# Editing a nanobody against a Bacillaceae acylphosphatase

The target is an acylphosphatase from Bacillaceae.

Target sequence: MECWLMKVYGRVQGVGFRYFTQTEALTLNINGWAKNEDDGTVTVYAIGTASSLEAFLTKVETGPPFAKVKKVTVNKQEEWTNPSTFQIR

Starting nanobody binder, numbered sequentially along its chain: QVQLVESGGGLVQAGDSLRLSCAASGLTFSNNVLGWFRQAPGREREFVASIRWSGKTHYGTDSVKGRFAISRDNAKNTMYLQMNSLKPEDTAVYYCAALEYYTPTYYKEYWGQGTQVTVSS

Co-folded model of the target and the binder:
Amino acid sequence: MECWLMKVYGRVQGVGFRYFTQTEALTLNINGWAKNEDDGTVTVYAIGTASSLEAFLTKVETGPPFAKVKKVTVNKQEEWTNPSTFQIR
Amino acid sequence: QVQLVESGGGLVQAGDSLRLSCAASGLTFSNNVLGWFRQAPGREREFVASIRWSGKTHYGTDSVKGRFAISRDNAKNTMYLQMNSLKPEDTAVYYCAALEYYTPTYYKEYWGQGTQVTVSS
């Protein structure tokens, strides 16, 4: 089990991105949350197996149709708590 | 010249249903993604729903997914949003949008002028 803190850049707010991300996370058994940030980015906190997180990252990089994802940064976390599901914040 | 024209908006009471239509000219609905957005006064425009050429749909929230249904009729070059169990918070100008794909990575984005939906309590 690993925890990735991702920051998603581009046209990623107001396009259904967080709901898309939650749907994909549930399919891949990823726990965590997605949050719109004041700077226009989306923060994605994701916990799962390494293979599930790699698949999830591919989905996040694609986004829903009206999104334009320019960049995703990933910072692996040394300490983390495991939420029971994937929430939209 | 591409034009998207919304229709079907109006004033209704809470609990009522409305069906919005979006008719296209200069663009044939086929290999494109279609969507609905809405904007209430003083708020940012928000995503409501989208539908791909395959029929796959995506919604902005669970509340919308349980009450609204997006559909498309390529033969009539028209997209629809069936809105059920309307609430005052659904009051907004509703916009249709289209992504016209030329390659898998290149598309043009088109927007309608909007139709007003007002839901009174």

However plausible they look, the structures and binding effects described here are computed predictions, not measurements.

## Trial 1: Y59E

How does Y59E affect predicted binding? Negatively. The binder's Y59, in CDR2, only grazes Y19 on a target helix. Glutamate packs against that tyrosine, but the binder's framework residue D62 loses its hydrogen bond and packing with it. The new contact may be a poor trade for the old ones, and we keep the starting design.

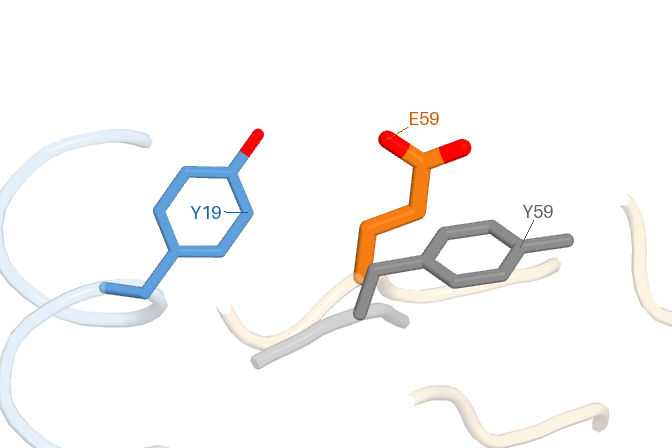
Y59E beside target Y19, with the old side chain in gray, the new one in orange and target residues in blue. Throughout, dashed lines are the polar contacts of just the one model drawn; the text counts only contacts that most of the models share.

## Trial 2: A97L

Does A97L help or hurt predicted binding? It hurts, badly. The binder's A97, in CDR3, packs against F66 on a target loop, whereas the leucine variant cannot be placed on the target with confidence. Both side chains are hydrophobic, so the likely problem is size: alanine's methyl group may leave just enough room for the ring.

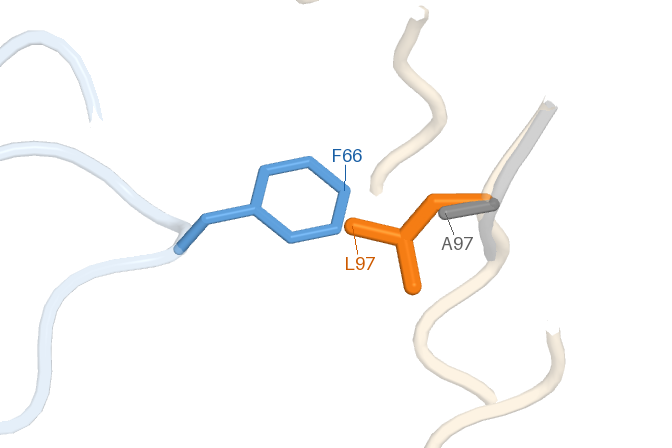
A97L near target F66, with the two designs superimposed.

## Trial 3: F29S

Does F29S enhance binding to the target? Yes, the prediction improves. Neither phenylalanine nor serine at this CDR1 position makes a lasting contact with the target, so the contacts do not explain the gain. An indirect effect on the loop's shape is possible. F29S is carried forward in the best design so far.

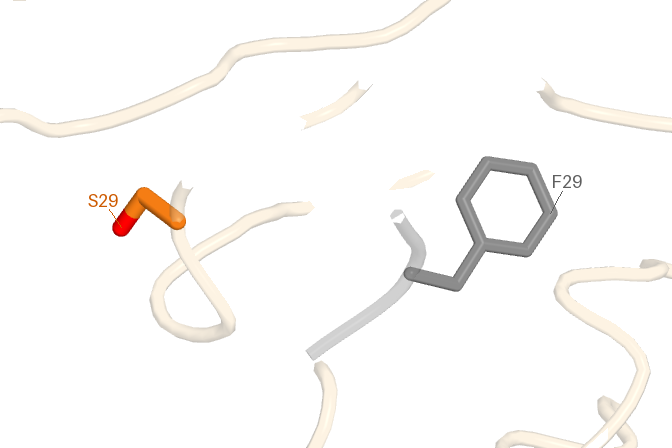
F29S with the two designs superimposed and no target residue near enough to draw.

## Trial 4: A97M

What happens to predicted binding when the binder carries A97M? It deteriorates sharply. Alanine's packing on target F66 gives way to a complex that cannot be modelled reliably. Methionine is unbranched and more flexible than leucine, yet fares similarly, which suggests that flexibility cannot make up for extra volume here.

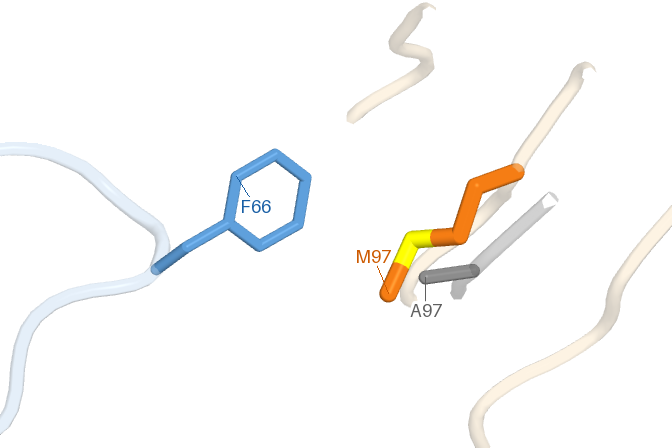
A97M near target F66.

## Trial 5: R52T

Is the R52T variant predicted to bind more strongly or more weakly? Neither; it is about equal. The binder's R52, in CDR2, just brushes P65 on a target loop, and threonine makes no consistent contact. The long, charged side chain seems dispensable, but this replacement brings no clear gain and is not kept.

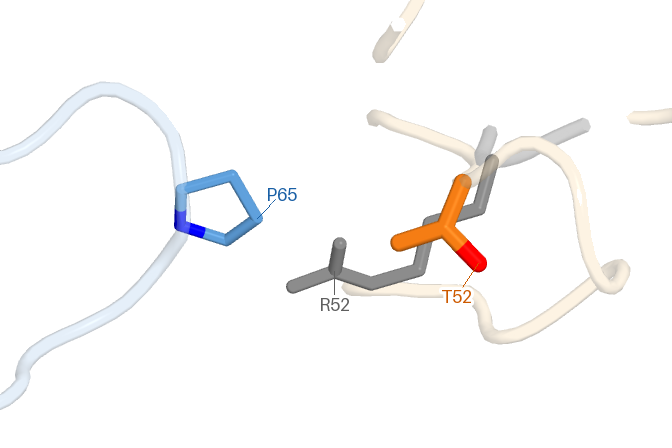
R52T near target P65.

## Trial 6: W53R

Suppose we claim that W53R is a better binder than the best design so far. Do the predictions agree? No, they put the two about level. Neither side chain at this CDR2 position stays in contact with the target, which may be why swapping a large aromatic group for a positive charge matters so little. W53 stays.

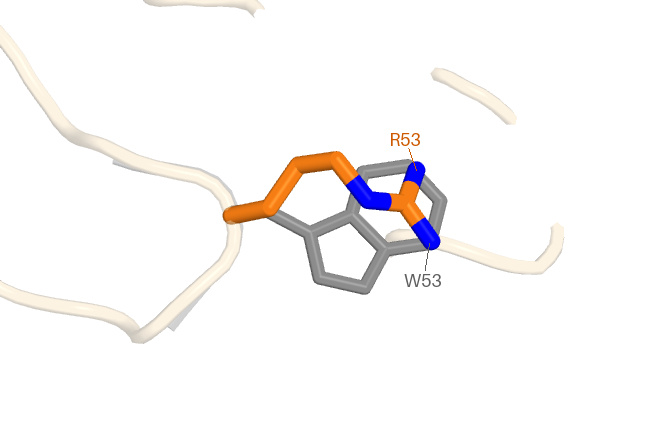
W53R, with no target residue near enough to draw.

## Trial 7: S50I

How is predicted binding affected by S50I? Very negatively. The binder's S50, in CDR2, packs against target F66. Isoleucine reaches both F66 and P65, and the binder's E109 also comes to rest on F66.

But look at the cost. The binder's framework F47 loses its backbone-to-backbone hydrogen bond with target G14, binder H58 leaves target P65, and binder D62 loses its hydrogen bond to target Y19. The bulkier, branched side chain probably shifts the partners enough to disturb contacts across the interface.

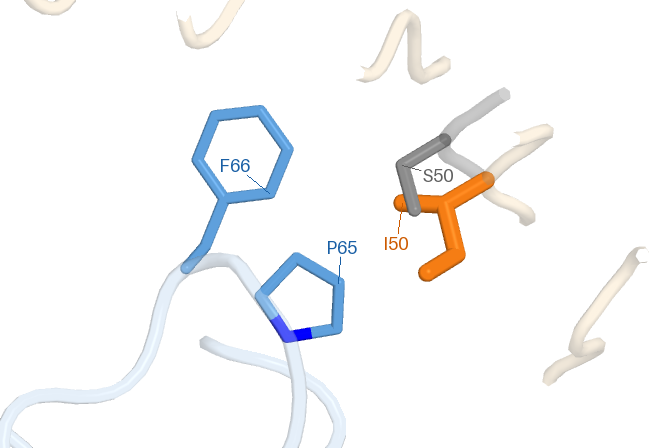
S50I beside target P65 and F66.

## Trial 8: E109K

Would you expect E109K to help or hurt? It hurts predicted binding severely. The binder's E109, in CDR3, forms a salt bridge with R11 on a target loop. Lysine puts a positive charge near that positive arginine, presumably turning attraction into repulsion. It does pack on target F66, and the binder's Y107 gains a hydrogen bond to R11, but these evidently do not compensate.

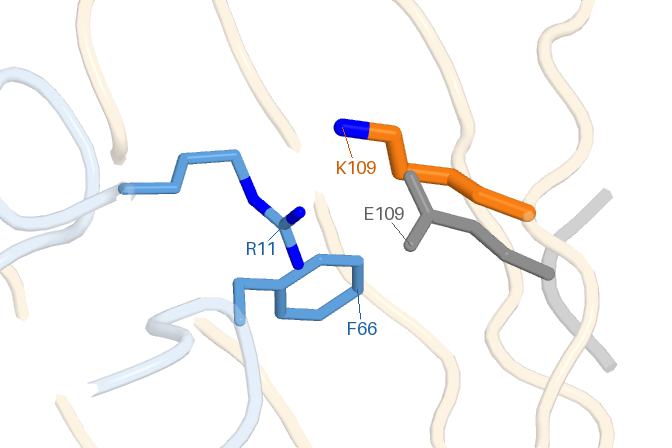
E109K beside target R11 and F66.

## Trial 9: E109I

Does E109I enhance predicted binding? No, it greatly reduces it. Isoleucine cannot reproduce glutamate's salt bridge with target R11, and no trustworthy binding arrangement emerges. Since this side chain is uncharged, repulsion cannot be the whole story at position 109. The attraction itself appears to matter.

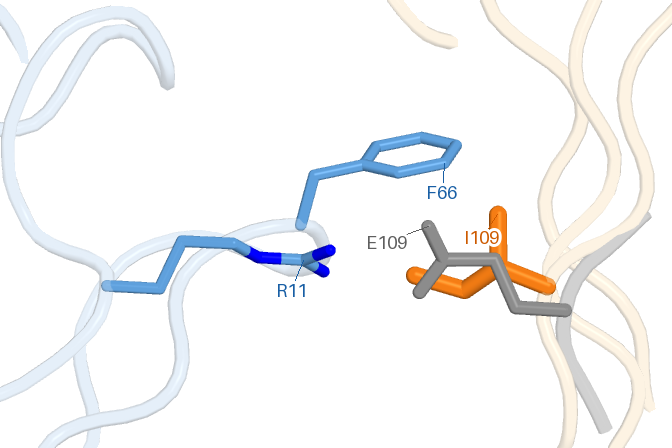
E109I near target R11 and F66, with the two designs superimposed.

## Trial 10: A98L

What happens when the binder carries A98L? Predicted binding stays about level. At this CDR3 position, alanine and leucine alike make only glancing contact with target F66. Compare the same substitution at position 97: neighbors in an extended chain tend to face opposite ways, so the added bulk here may point away from the ring. A98 is retained.

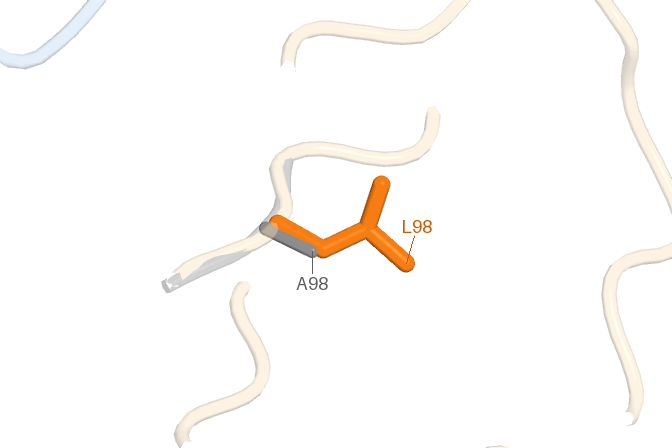
A98L, with no target residue near enough to draw.

## Trial 11: V33P

Which word fits the predicted binding of V33P, stronger or weaker? Weaker. The binder's V33, in CDR1, packs on target P65. Proline keeps that contact and the binder's R52 now packs there too, but the backbone hydrogen bond between binder F47 and target G14 disappears. Proline restricts the backbone, and may change how the binder sits on the target.

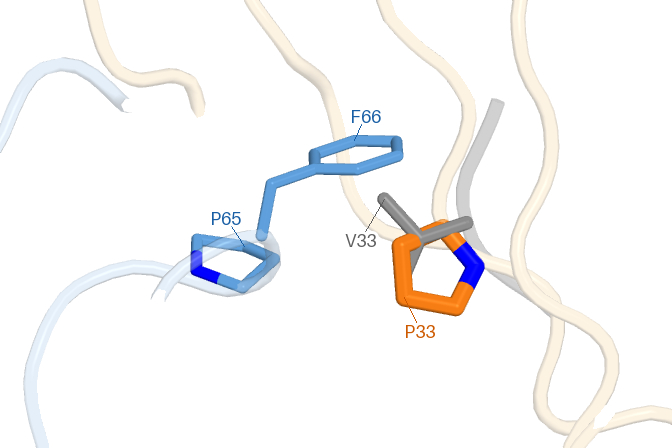
V33P beside target P65 and F66.

## Trial 12: Y59L

Suppose we claim that Y59L improves on the best design so far. Do you agree? You should disagree, since it is predicted to bind worse. Leucine packs on target Y19, which the original tyrosine scarcely reaches, and no loss appears elsewhere, so the contacts leave the decline unexplained. With both a charged and a hydrophobic replacement faring worse, the tyrosine may be supporting the binder's own structure.

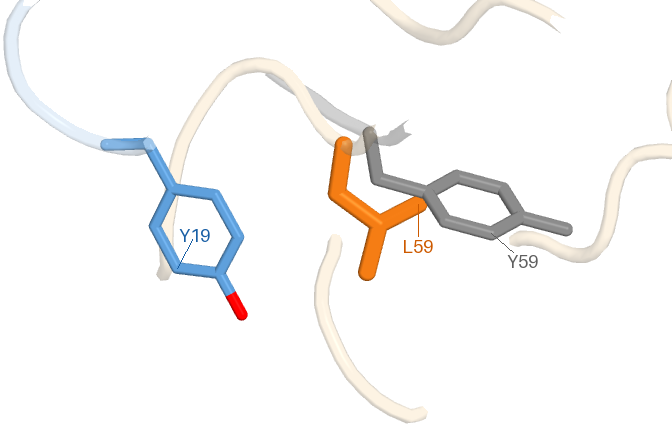
Y59L beside target Y19.

## Trial 13: R52S

How does R52S affect predicted binding? Positively. Arginine's faint contact with target P65 goes, and serine makes no lasting contact in its place. Threonine lost the same contact without a gain, so removing arginine is not a sufficient explanation. Serine's smaller, unbranched side chain may suit CDR2 better, though the contacts cannot tell us. R52S joins F29S in the best design so far.

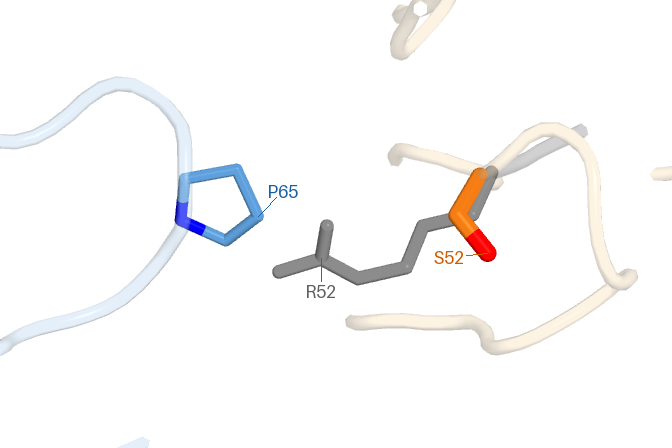
R52S near target P65.

## Trial 14: G35N

Does G35N help or hurt predicted binding? It hurts a great deal. The binder's G35, in CDR1, lies at the edge of contact with target F66, and with asparagine the model finds no convincing placement. Glycine has no side chain, so its contribution may be the space it leaves. A polar amide could crowd the hydrophobic ring or disturb the binder around it.

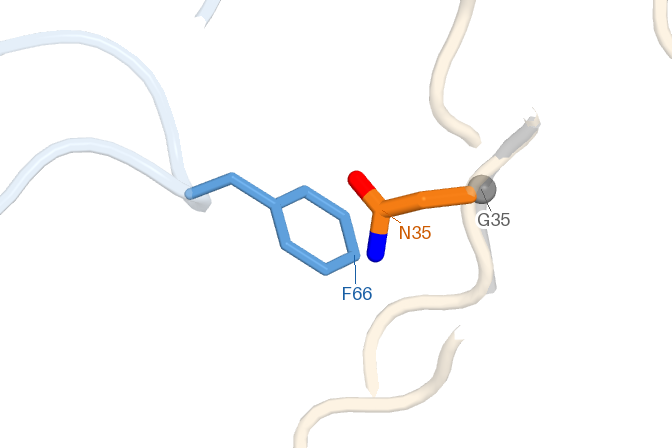
G35N near target F66, with the two designs superimposed.

## Trial 15: H58W

Does the H58W variant enhance binding? Yes, it is predicted to. In CDR2, the binder's H58 packs on target F20 and P65. Tryptophan keeps P65 and exchanges the helix residue F20 for P64 in the loop. Aromatic faces pack well against proline rings, so the broad indole plausibly suits these adjacent prolines. H58W is carried forward with F29S and R52S.

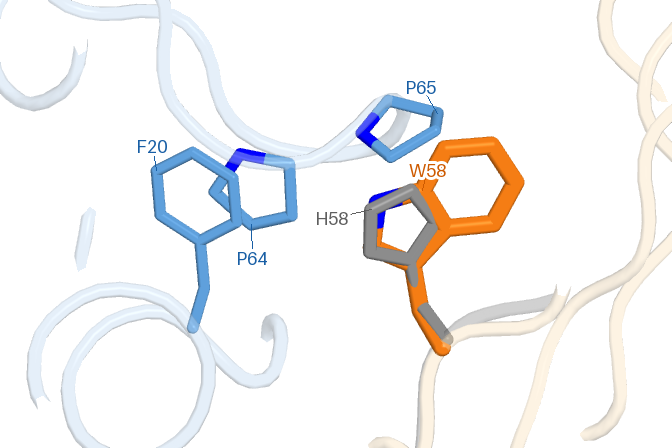
H58W beside target F20, P64 and P65.

## Trial 16: E109Q

What happens to predicted binding with E109Q? It deteriorates. Glutamine has nearly glutamate's shape but lacks its charge, and it packs on target F66 while the salt bridge with target R11 is lost. Taken with lysine and isoleucine, this suggests that position 109 needs the negative charge. A similar polar side chain appears only to soften the loss.

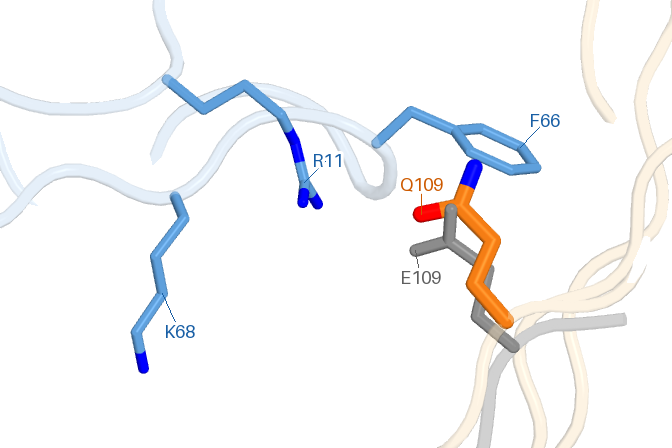
E109Q near target R11, F66 and K68.

## Trial 17: A97M

With R52S and H58W now in place, does A97M make predicted binding stronger or weaker? Much weaker. Alanine still packs on target F66, and methionine again leaves the binder without a reliable position on the target. The gains in CDR2 do not seem to have made room for a larger side chain here.

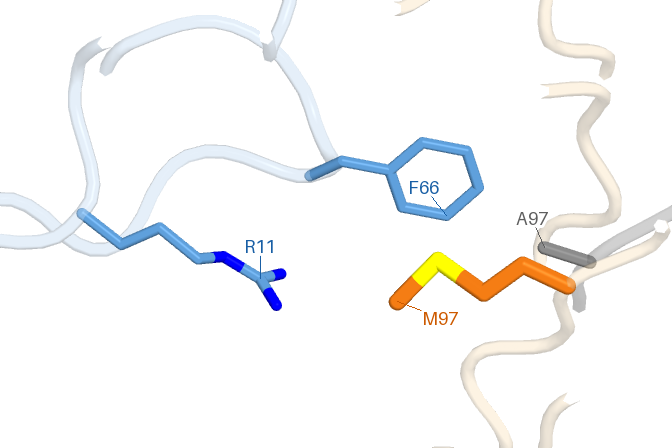
A97M near target R11 and F66.

## Trial 18: L99A

Suppose we claim that L99A makes a better binder than the best design so far. Is that borne out? No, its predicted binding is far worse. The binder's L99, in CDR3, spans target P65 and F66, while alanine reaches only F66. A new hydrogen bond from binder Y107 to target R11 does not make up the difference. Unlike position 97, this one seems to need hydrophobic bulk.

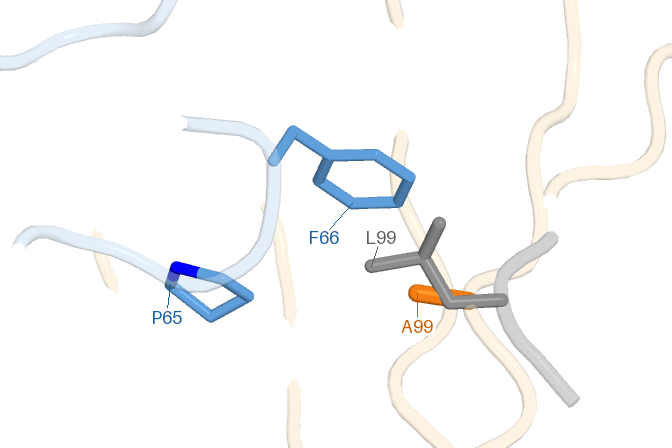
L99A beside target P65 and F66.

## Trial 19: W58I

How is predicted binding affected by W58I? Very negatively. Isoleucine packs on target P64 and P65 just as tryptophan does, but the binder's D62 loses its hydrogen bond and packing with target Y19, and the binder's K65 hydrogen-bonds to that tyrosine instead. Touching the same prolines is apparently not enough. The flat indole may cover them better while keeping the binder aligned with Y19, and W58 stays.

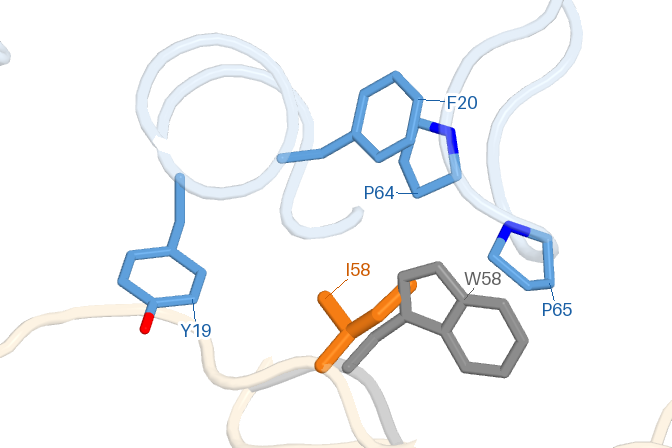
W58I near target Y19, F20, P64 and P65.

## What this target wants from a binder

The best design overall is F29S/R52S/H58W. It is predicted to bind far better than the starting design, and its interface is modelled with confidence.

Final sequence: QVQLVESGGGLVQAGDSLRLSCAASGLTSSNNVLGWFRQAPGREREFVASISWSGKTWYGTDSVKGRFAISRDNAKNTMYLQMNSLKPEDTAVYYCAALEYYTPTYYKEYWGQGTQVTVSS

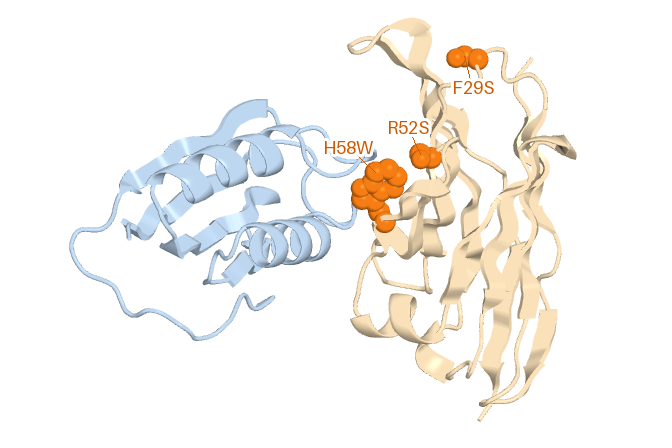
The whole final complex, with the target in pale blue, the binder in pale orange and the side chains that differ from the start as orange spheres.

The predictions favor a closely fitted, largely hydrophobic surface around the target's P64, P65 and F66. The binder's F37, S50, A97 and L99 pack on F66, its V33 and L99 pack on P65, and its W58 covers both prolines. Size should match the position: glycine at 35 and small side chains at 50 and 97, but a substantial hydrophobic one at 99 and a broad aromatic one at 58.

Around that patch, they favor a negative charge at binder position 109, facing target R11. The final model also has the binder's F47 hydrogen-bonded through its backbone to target G14 and packed on V15 and G16. Binder D62 hydrogen-bonds to and packs on target Y19, binder K65 packs there too, and binder Y107 rests on target K68. These binder residues were never edited, so their ideal side chains are untested, though losing the G14 or D62 hydrogen bond accompanied several declines.

Serine is favored at binder positions 29 and 52, for reasons the contacts do not reveal, while the edits at 53 and 98 make little difference. The predictions argue against enlarging 35, 50 or 97, shrinking 99, removing or reversing the charge at 109, and putting proline at 33, isoleucine at 58, or glutamate or leucine at 59. Above all, they favor judging a new contact by what the rest of the interface gives up for it.